Single-residue variants of a nanobody against a Nonomuraea deazaflavin-dependent oxidoreductase

The target is a deazaflavin-dependent oxidoreductase (nitroreductase family) from Nonomuraea.

Target sequence: MSDLVITTVGRKTGRLRTTTHAYSSDDGHLVLIGPGSERGPHLPGWYRDLVAHPEAEVQLGDKKLHVRAHTAHGAERRRLWNELVASRPVYQRYANAARGEIPVVVLEETA

Starting nanobody (VHH), numbered sequentially rather than by an antibody scheme: QVQLVESGGGLVQPGGSLRLSCAASGFTIRDNYMTWVRQAPGKGPEWIAVIFPLGGTVRTDSTKGRFTISRDNAKNTLYLQMTSLKPEDTALYYCAKEDPNDAEFAYRGPGTQVTVSS

Predicted complex (target, then binder):
Amino acid sequence: MSDLVITTVGRKTGRLRTTTHAYSSDDGHLVLIGPGSERGPHLPGWYRDLVAHPEAEVQLGDKKLHVRAHTAHGAERRRLWNELVASRPVYQRYANAARGEIPVVVLEETA
Amino acid sequence: QVQLVESGGGLVQPGGSLRLSCAASGFTIRDNYMTWVRQAPGKGPEWIAVIFPLGGTVRTDSTKGRFTISRDNAKNTLYLQMTSLKPEDTALYYCAKEDPNDAEFAYRGPGTQVTVSS
């Protein structure tokens, strides 16, 4: 399982934040798991950045991509979640410990 | 050795437009994250927009889409196209080279003054 490096933009400050995540691929898109059910100041900065400013730059090994993020909802989220758990059963154990729905973040390559 | 020099500021009437330029030397704009920031008298700095090495852009919500960052890599120059200018846009505008691996300021220019007044 390869890691993904993403550079996001701070909502108010415009400061850049670079973080590393495990990811999956779905139909040419990159998929990340967001934070658990807790809200407020405990949300990771990278997730808050993407909610405010969905444009980001991603590096996969020596390849760089510009992407636009969205959080999957409804049928899209259900499909992606089922695929994630099928490939990585540990995600189901993580979800069982969470109090709410774990966000599924989709990164779509743009220009 | 890194230098950034802004130009294109001046006095403009409300509703007017300006294009600011930022000429860079000592590094290649294409390979770097470049940003525009403004500072009004008596206020802290306000981030305006950033352009990514691959060409994507992000801009602050506060200008409501009136300002567009761009660049000309052949001329090693960054631009800010400003439209529908308002008195509240009066500020010193400067460009900066940002480093995603360093939380401190990288290099910035001295700025160019934009004054929006009747």

All structures are computational predictions, and all effects are calculated from their interfaces rather than measured.

The first candidate, F52V in CDR2 of the binder, is expected to be a much weaker binder than its parent, the starting design. F52 lies against target V9, A56, E57 and H66, all in strands, whereas with valine the nanobody cannot be placed reliably. The short, branched side chain probably cannot span the surface that the ring covers. F52 is retained.

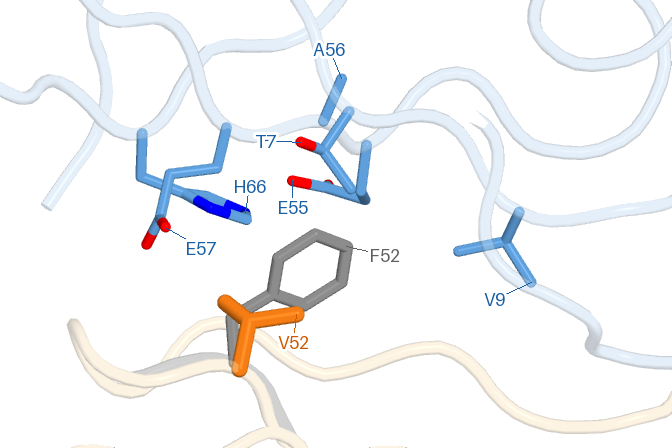
F52V overlaid on the parent's pose, with the old side chain in gray, the new one in orange and target residues, including V9, A56, E57 and H66, in blue. Dashes in these pictures mark polar contacts in a single prediction; the text follows the consensus of the predictions, so the two can differ.

The neighboring CDR2 replacement P53I is predicted to strengthen binding. Proline rests against target E57, while isoleucine makes a backbone hydrogen bond to that residue and contacts target K64. Binder F52 also gains contact with target E55, and binder P100 with target T7. Proline has no amide hydrogen to donate, so supplying one beside a glutamate plausibly accounts for part of the gain. This candidate becomes the parent.

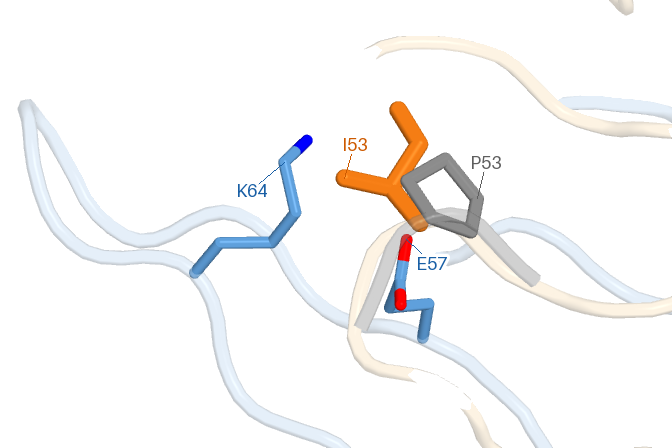
P53I with target E57 and K64.

N101D, in CDR3, leaves computed binding about the same. Asparagine and aspartate both only graze target T18, which suggests that the added negative charge has little to interact with. The replacement is not carried forward.

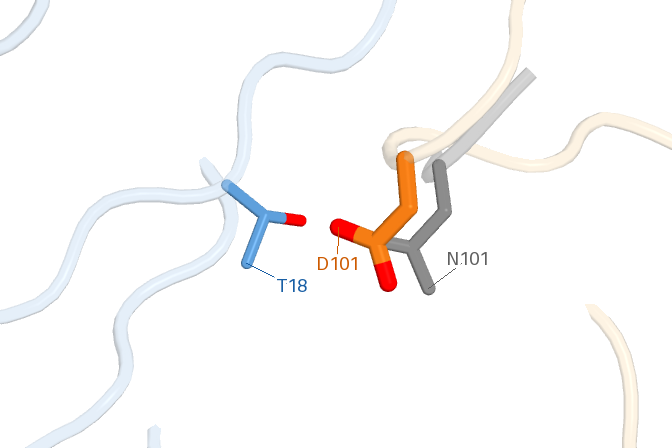
N101D beside target T18.

With L54H in CDR2, computed binding goes down sharply. The parent's L54 makes a backbone hydrogen bond to target E57 and sits against E57, K64, L65 and H66, but the histidine candidate has no dependable binding geometry. A rigid imidazole ring may fit this site poorly, although there is no trustworthy structure to confirm it. The parent is unchanged.

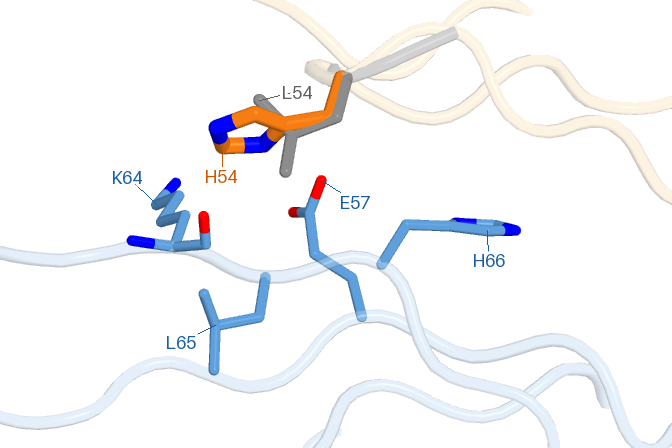
L54H among target E57, K64, L65 and H66.

G56D, also in CDR2, makes the nanobody far less likely to bind, by the model. Glycine has only marginal contact with target H66, and with aspartate the placement of the binder becomes uncertain. The loop may need glycine's backbone freedom, or a carboxylate may be unwelcome near target E55. Glycine stays.

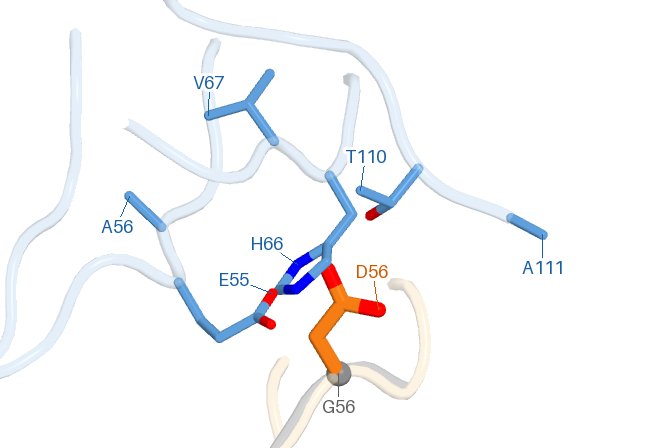
G56D overlaid on the parent's pose, near target residues including E55, A56 and H66.

The CDR3 candidate E104D ranks about level with the parent. Either acidic side chain just brushes target R15, so shortening it while keeping the charge appears to alter little at the interface. The parent keeps E104.

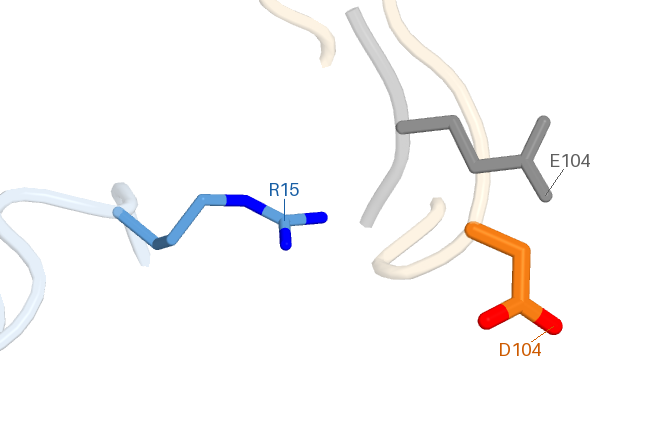
E104D beside target R15.

F52T, in CDR2, is predicted to weaken binding greatly. In this parent the phenylalanine touches target V9, E55, A56, E57 and H66, and threonine yields no convincing complex. Threonine resembles valine in size and branching, and its hydroxyl seems to offer no compensation for the missing ring. It is not adopted.

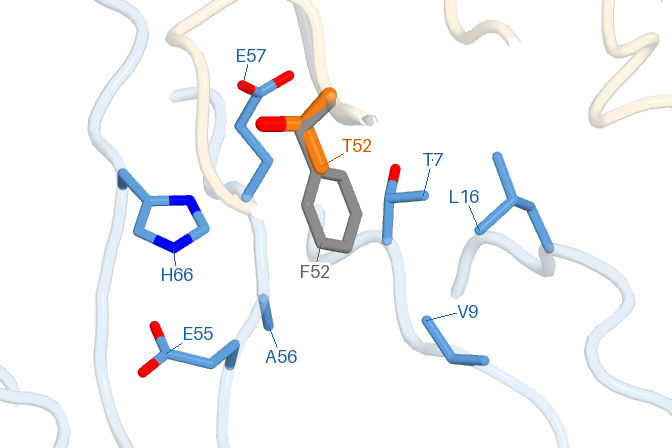
F52T overlaid on the parent's pose, with target residues including V9, E55, A56, E57 and H66.

The candidate carrying F105Y in CDR3 is expected to be a stronger binder. Neither ring holds a persistent contact with the target in this comparison, and the only change elsewhere is that binder P100 loses contact with target T7. The contacts therefore do not explain the gain. F105Y joins P53I in the parent.

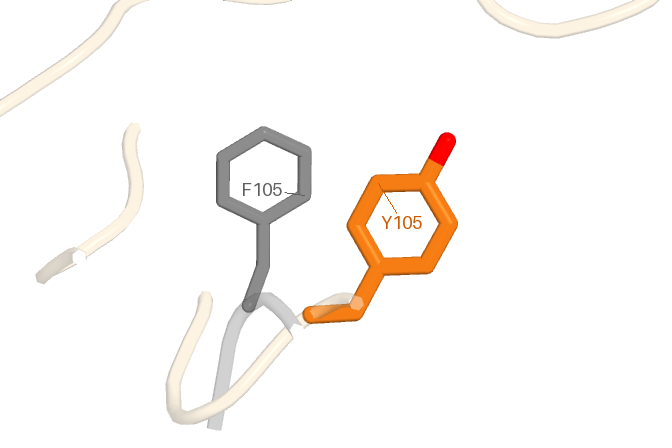
F105Y, with no target residue near enough to be drawn.

With L54S in CDR2, computed binding goes up. Serine keeps leucine's backbone hydrogen bond to target E57 and its contacts with E57, K64, L65 and H66, and adds a side-chain hydrogen bond to E57. Binder Y33 now also lies against E57, while binder F52 loses contact with target H66. A small hydroxyl group seems to suit the nearby carboxylate better than a hydrocarbon does. Since histidine is also polar and fares poorly, size and hydrogen-bond geometry probably matter more than polarity alone. The parent is now P53I+L54S+F105Y.

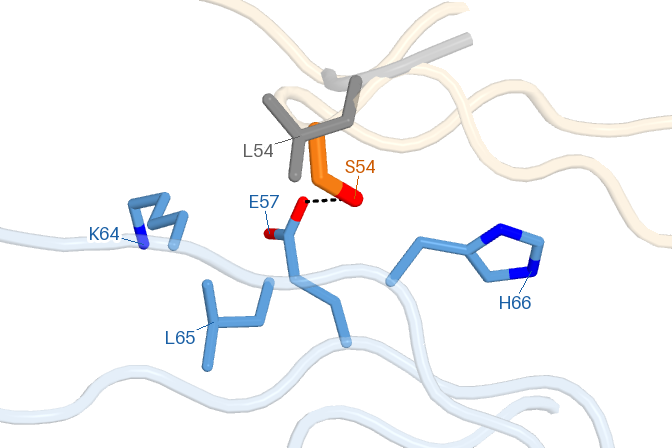
L54S among target E57, K64, L65 and H66.

I53P, which returns this CDR2 position to its starting residue, ranks far lower than the parent. Proline still touches target E57, but the backbone hydrogen bond and the contact with target K64 disappear, and binder F52 no longer reaches target E55. These losses largely mirror the gains from P53I, supporting the inference that a free backbone amide, perhaps helped by the isoleucine side chain, remains valuable alongside S54. I53 is kept.

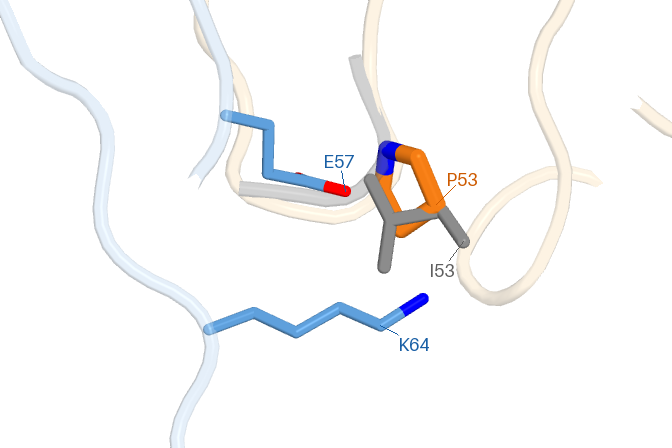
I53P with target E57 and K64.

The CDR1 replacement Y33L is expected to give a much weaker binder. Tyrosine lies across target T7, L16 and E57 and hydrogen-bonds to E57, whereas the leucine candidate cannot be positioned with any certainty. Leucine is hydrophobic but lacks both the ring and the hydroxyl, and this comparison cannot separate the two losses. The parent retains Y33.

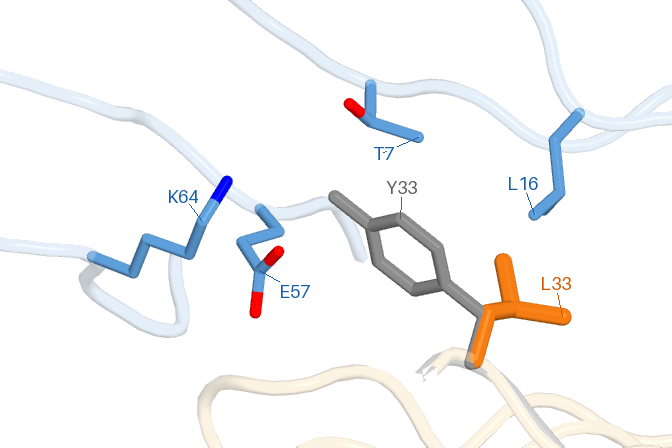
Y33L overlaid on the parent's pose, with target T7, L16, E57 and K64.

P100W, in CDR3, is predicted to weaken binding. Both residues contact target L16, and the much larger tryptophan gains no further partner. The contacts leave the decline unexplained, though proline's restraint on the loop may be useful. P100 stays.

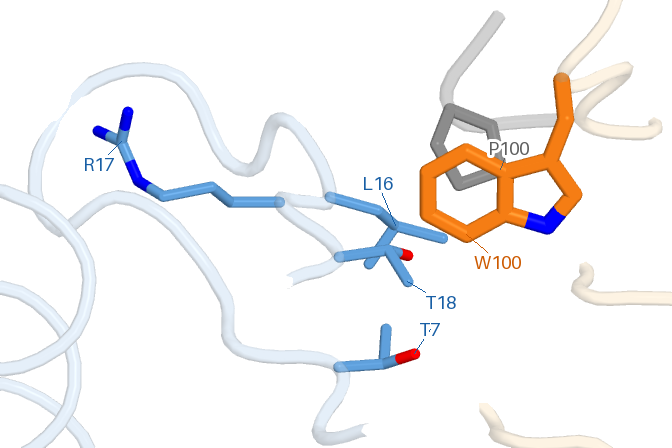
P100W with target T7, L16, R17 and T18.

F52M, in CDR2, sends computed binding down steeply. Of the ring's target partners V9, E55, A56 and E57, methionine keeps only A56 and E57. A flexible hydrophobic chain apparently cannot cover the same breadth of surface as a flat ring, and the replacement is set aside.

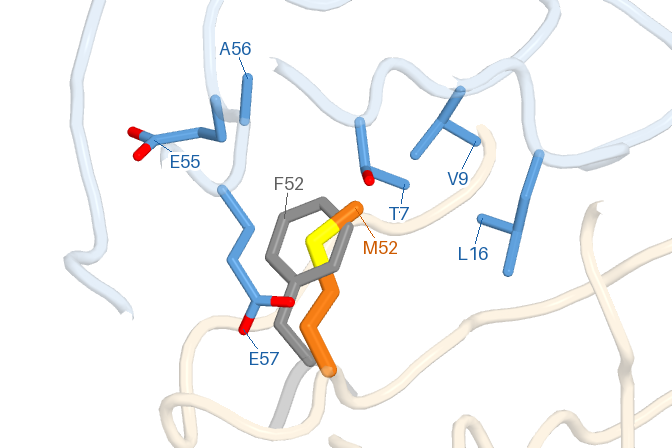
F52M with target residues including V9, E55, A56 and E57.

F52L, at the same position, ranks far lower than the parent. Leucine likewise holds target A56 and E57 while giving up V9 and E55, and binder V58 also loses its contact with E55. The shared pattern suggests that hydrophobicity is insufficient without the shape to reach V9 and E55. The parent is unchanged.

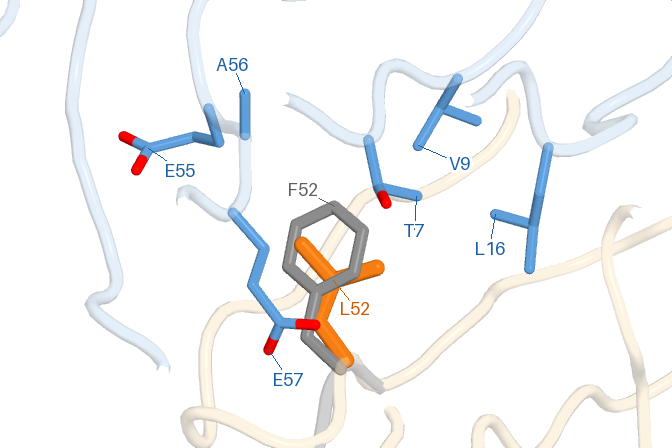
F52L with target residues including V9, E55, A56 and E57.

The CDR2 candidate F52A is far less likely to bind, by the model. Only a methyl group remains where the ring met target V9, E55, A56 and E57, and no reliable bound arrangement emerges. As with valine and threonine, the likely cause is lost packing surface. F52 is retained.

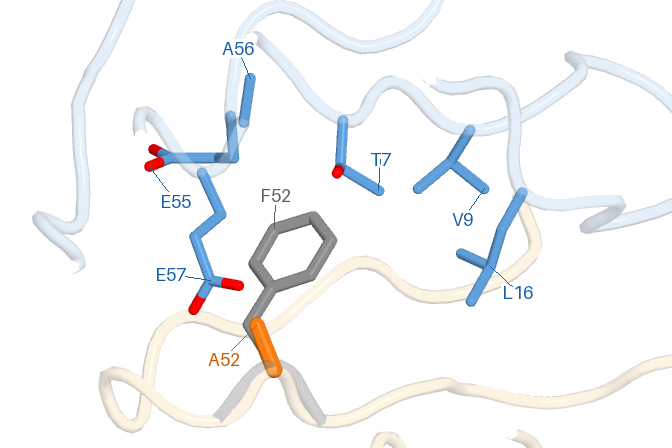
F52A overlaid on the parent's pose, with target residues including V9, E55, A56 and E57.

Y105S, in CDR3, has essentially no effect on predicted binding. In the present parent, tyrosine makes only glancing contact with target T13, and serine has no lasting target contact. An aromatic ring thus appears unnecessary here. A preference for a polar residue would fit both this result and F105Y, but the contacts do not establish one. Y105 is kept.

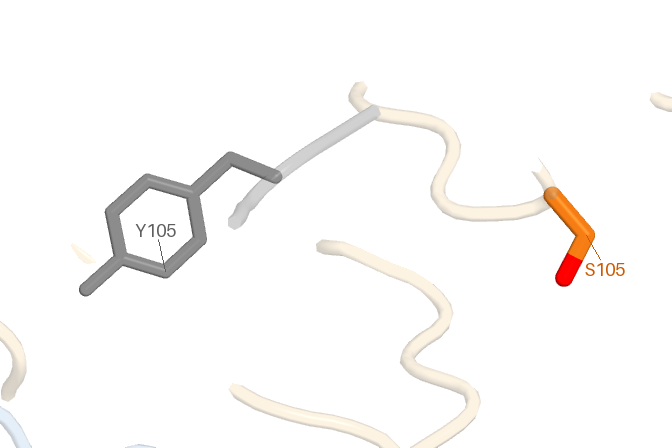
Y105S with the parent overlaid on the candidate's pose and no target residue near enough to be drawn.

The highest-ranking design of the series is P53I+L54S+F105Y. It is expected to be a much stronger binder than the starting design, and its interface is predicted with moderate confidence.

Final sequence: QVQLVESGGGLVQPGGSLRLSCAASGFTIRDNYMTWVRQAPGKGPEWIAVIFISGGTVRTDSTKGRFTISRDNAKNTLYLQMTSLKPEDTALYYCAKEDPNDAEYAYRGPGTQVTVSS

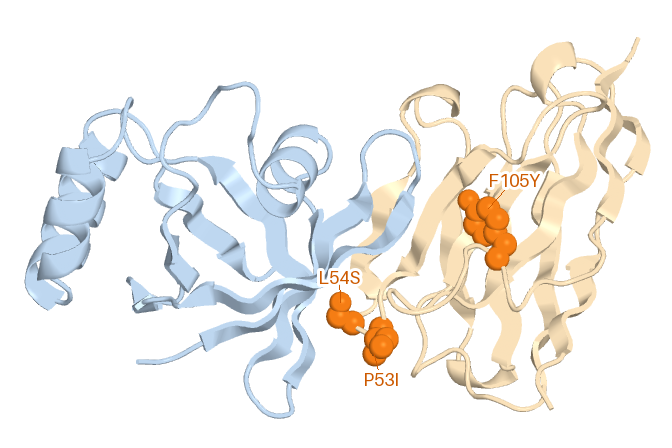
The whole final complex, with the target in pale blue, the binder in pale orange and the side chains changed by P53I+L54S+F105Y as orange spheres.

Against this target, the predictions favor a binder that surrounds target E57 with hydrogen bonds and covers the neighboring strand surface around V9. On the binder, this means tyrosine at 33, a residue with a free backbone amide such as isoleucine at 53, and a small hydrogen-bonding residue such as serine at 54, all bonded to E57. Position 52 favors phenylalanine, whose ring spans target V9, E55, A56 and E57. Binder W47, V50 and V58 also contact V9, and binder D102 makes a backbone hydrogen bond to target R15, although no candidate tests these four positions. Proline is preferred to tryptophan at binder position 100, against target L16, while the peripheral positions 101, 104 and 105 tolerate the replacements tried. The predictions disfavor small or non-aromatic side chains at binder position 52, leucine at 33, proline at 53, histidine at 54 and aspartate in place of G56.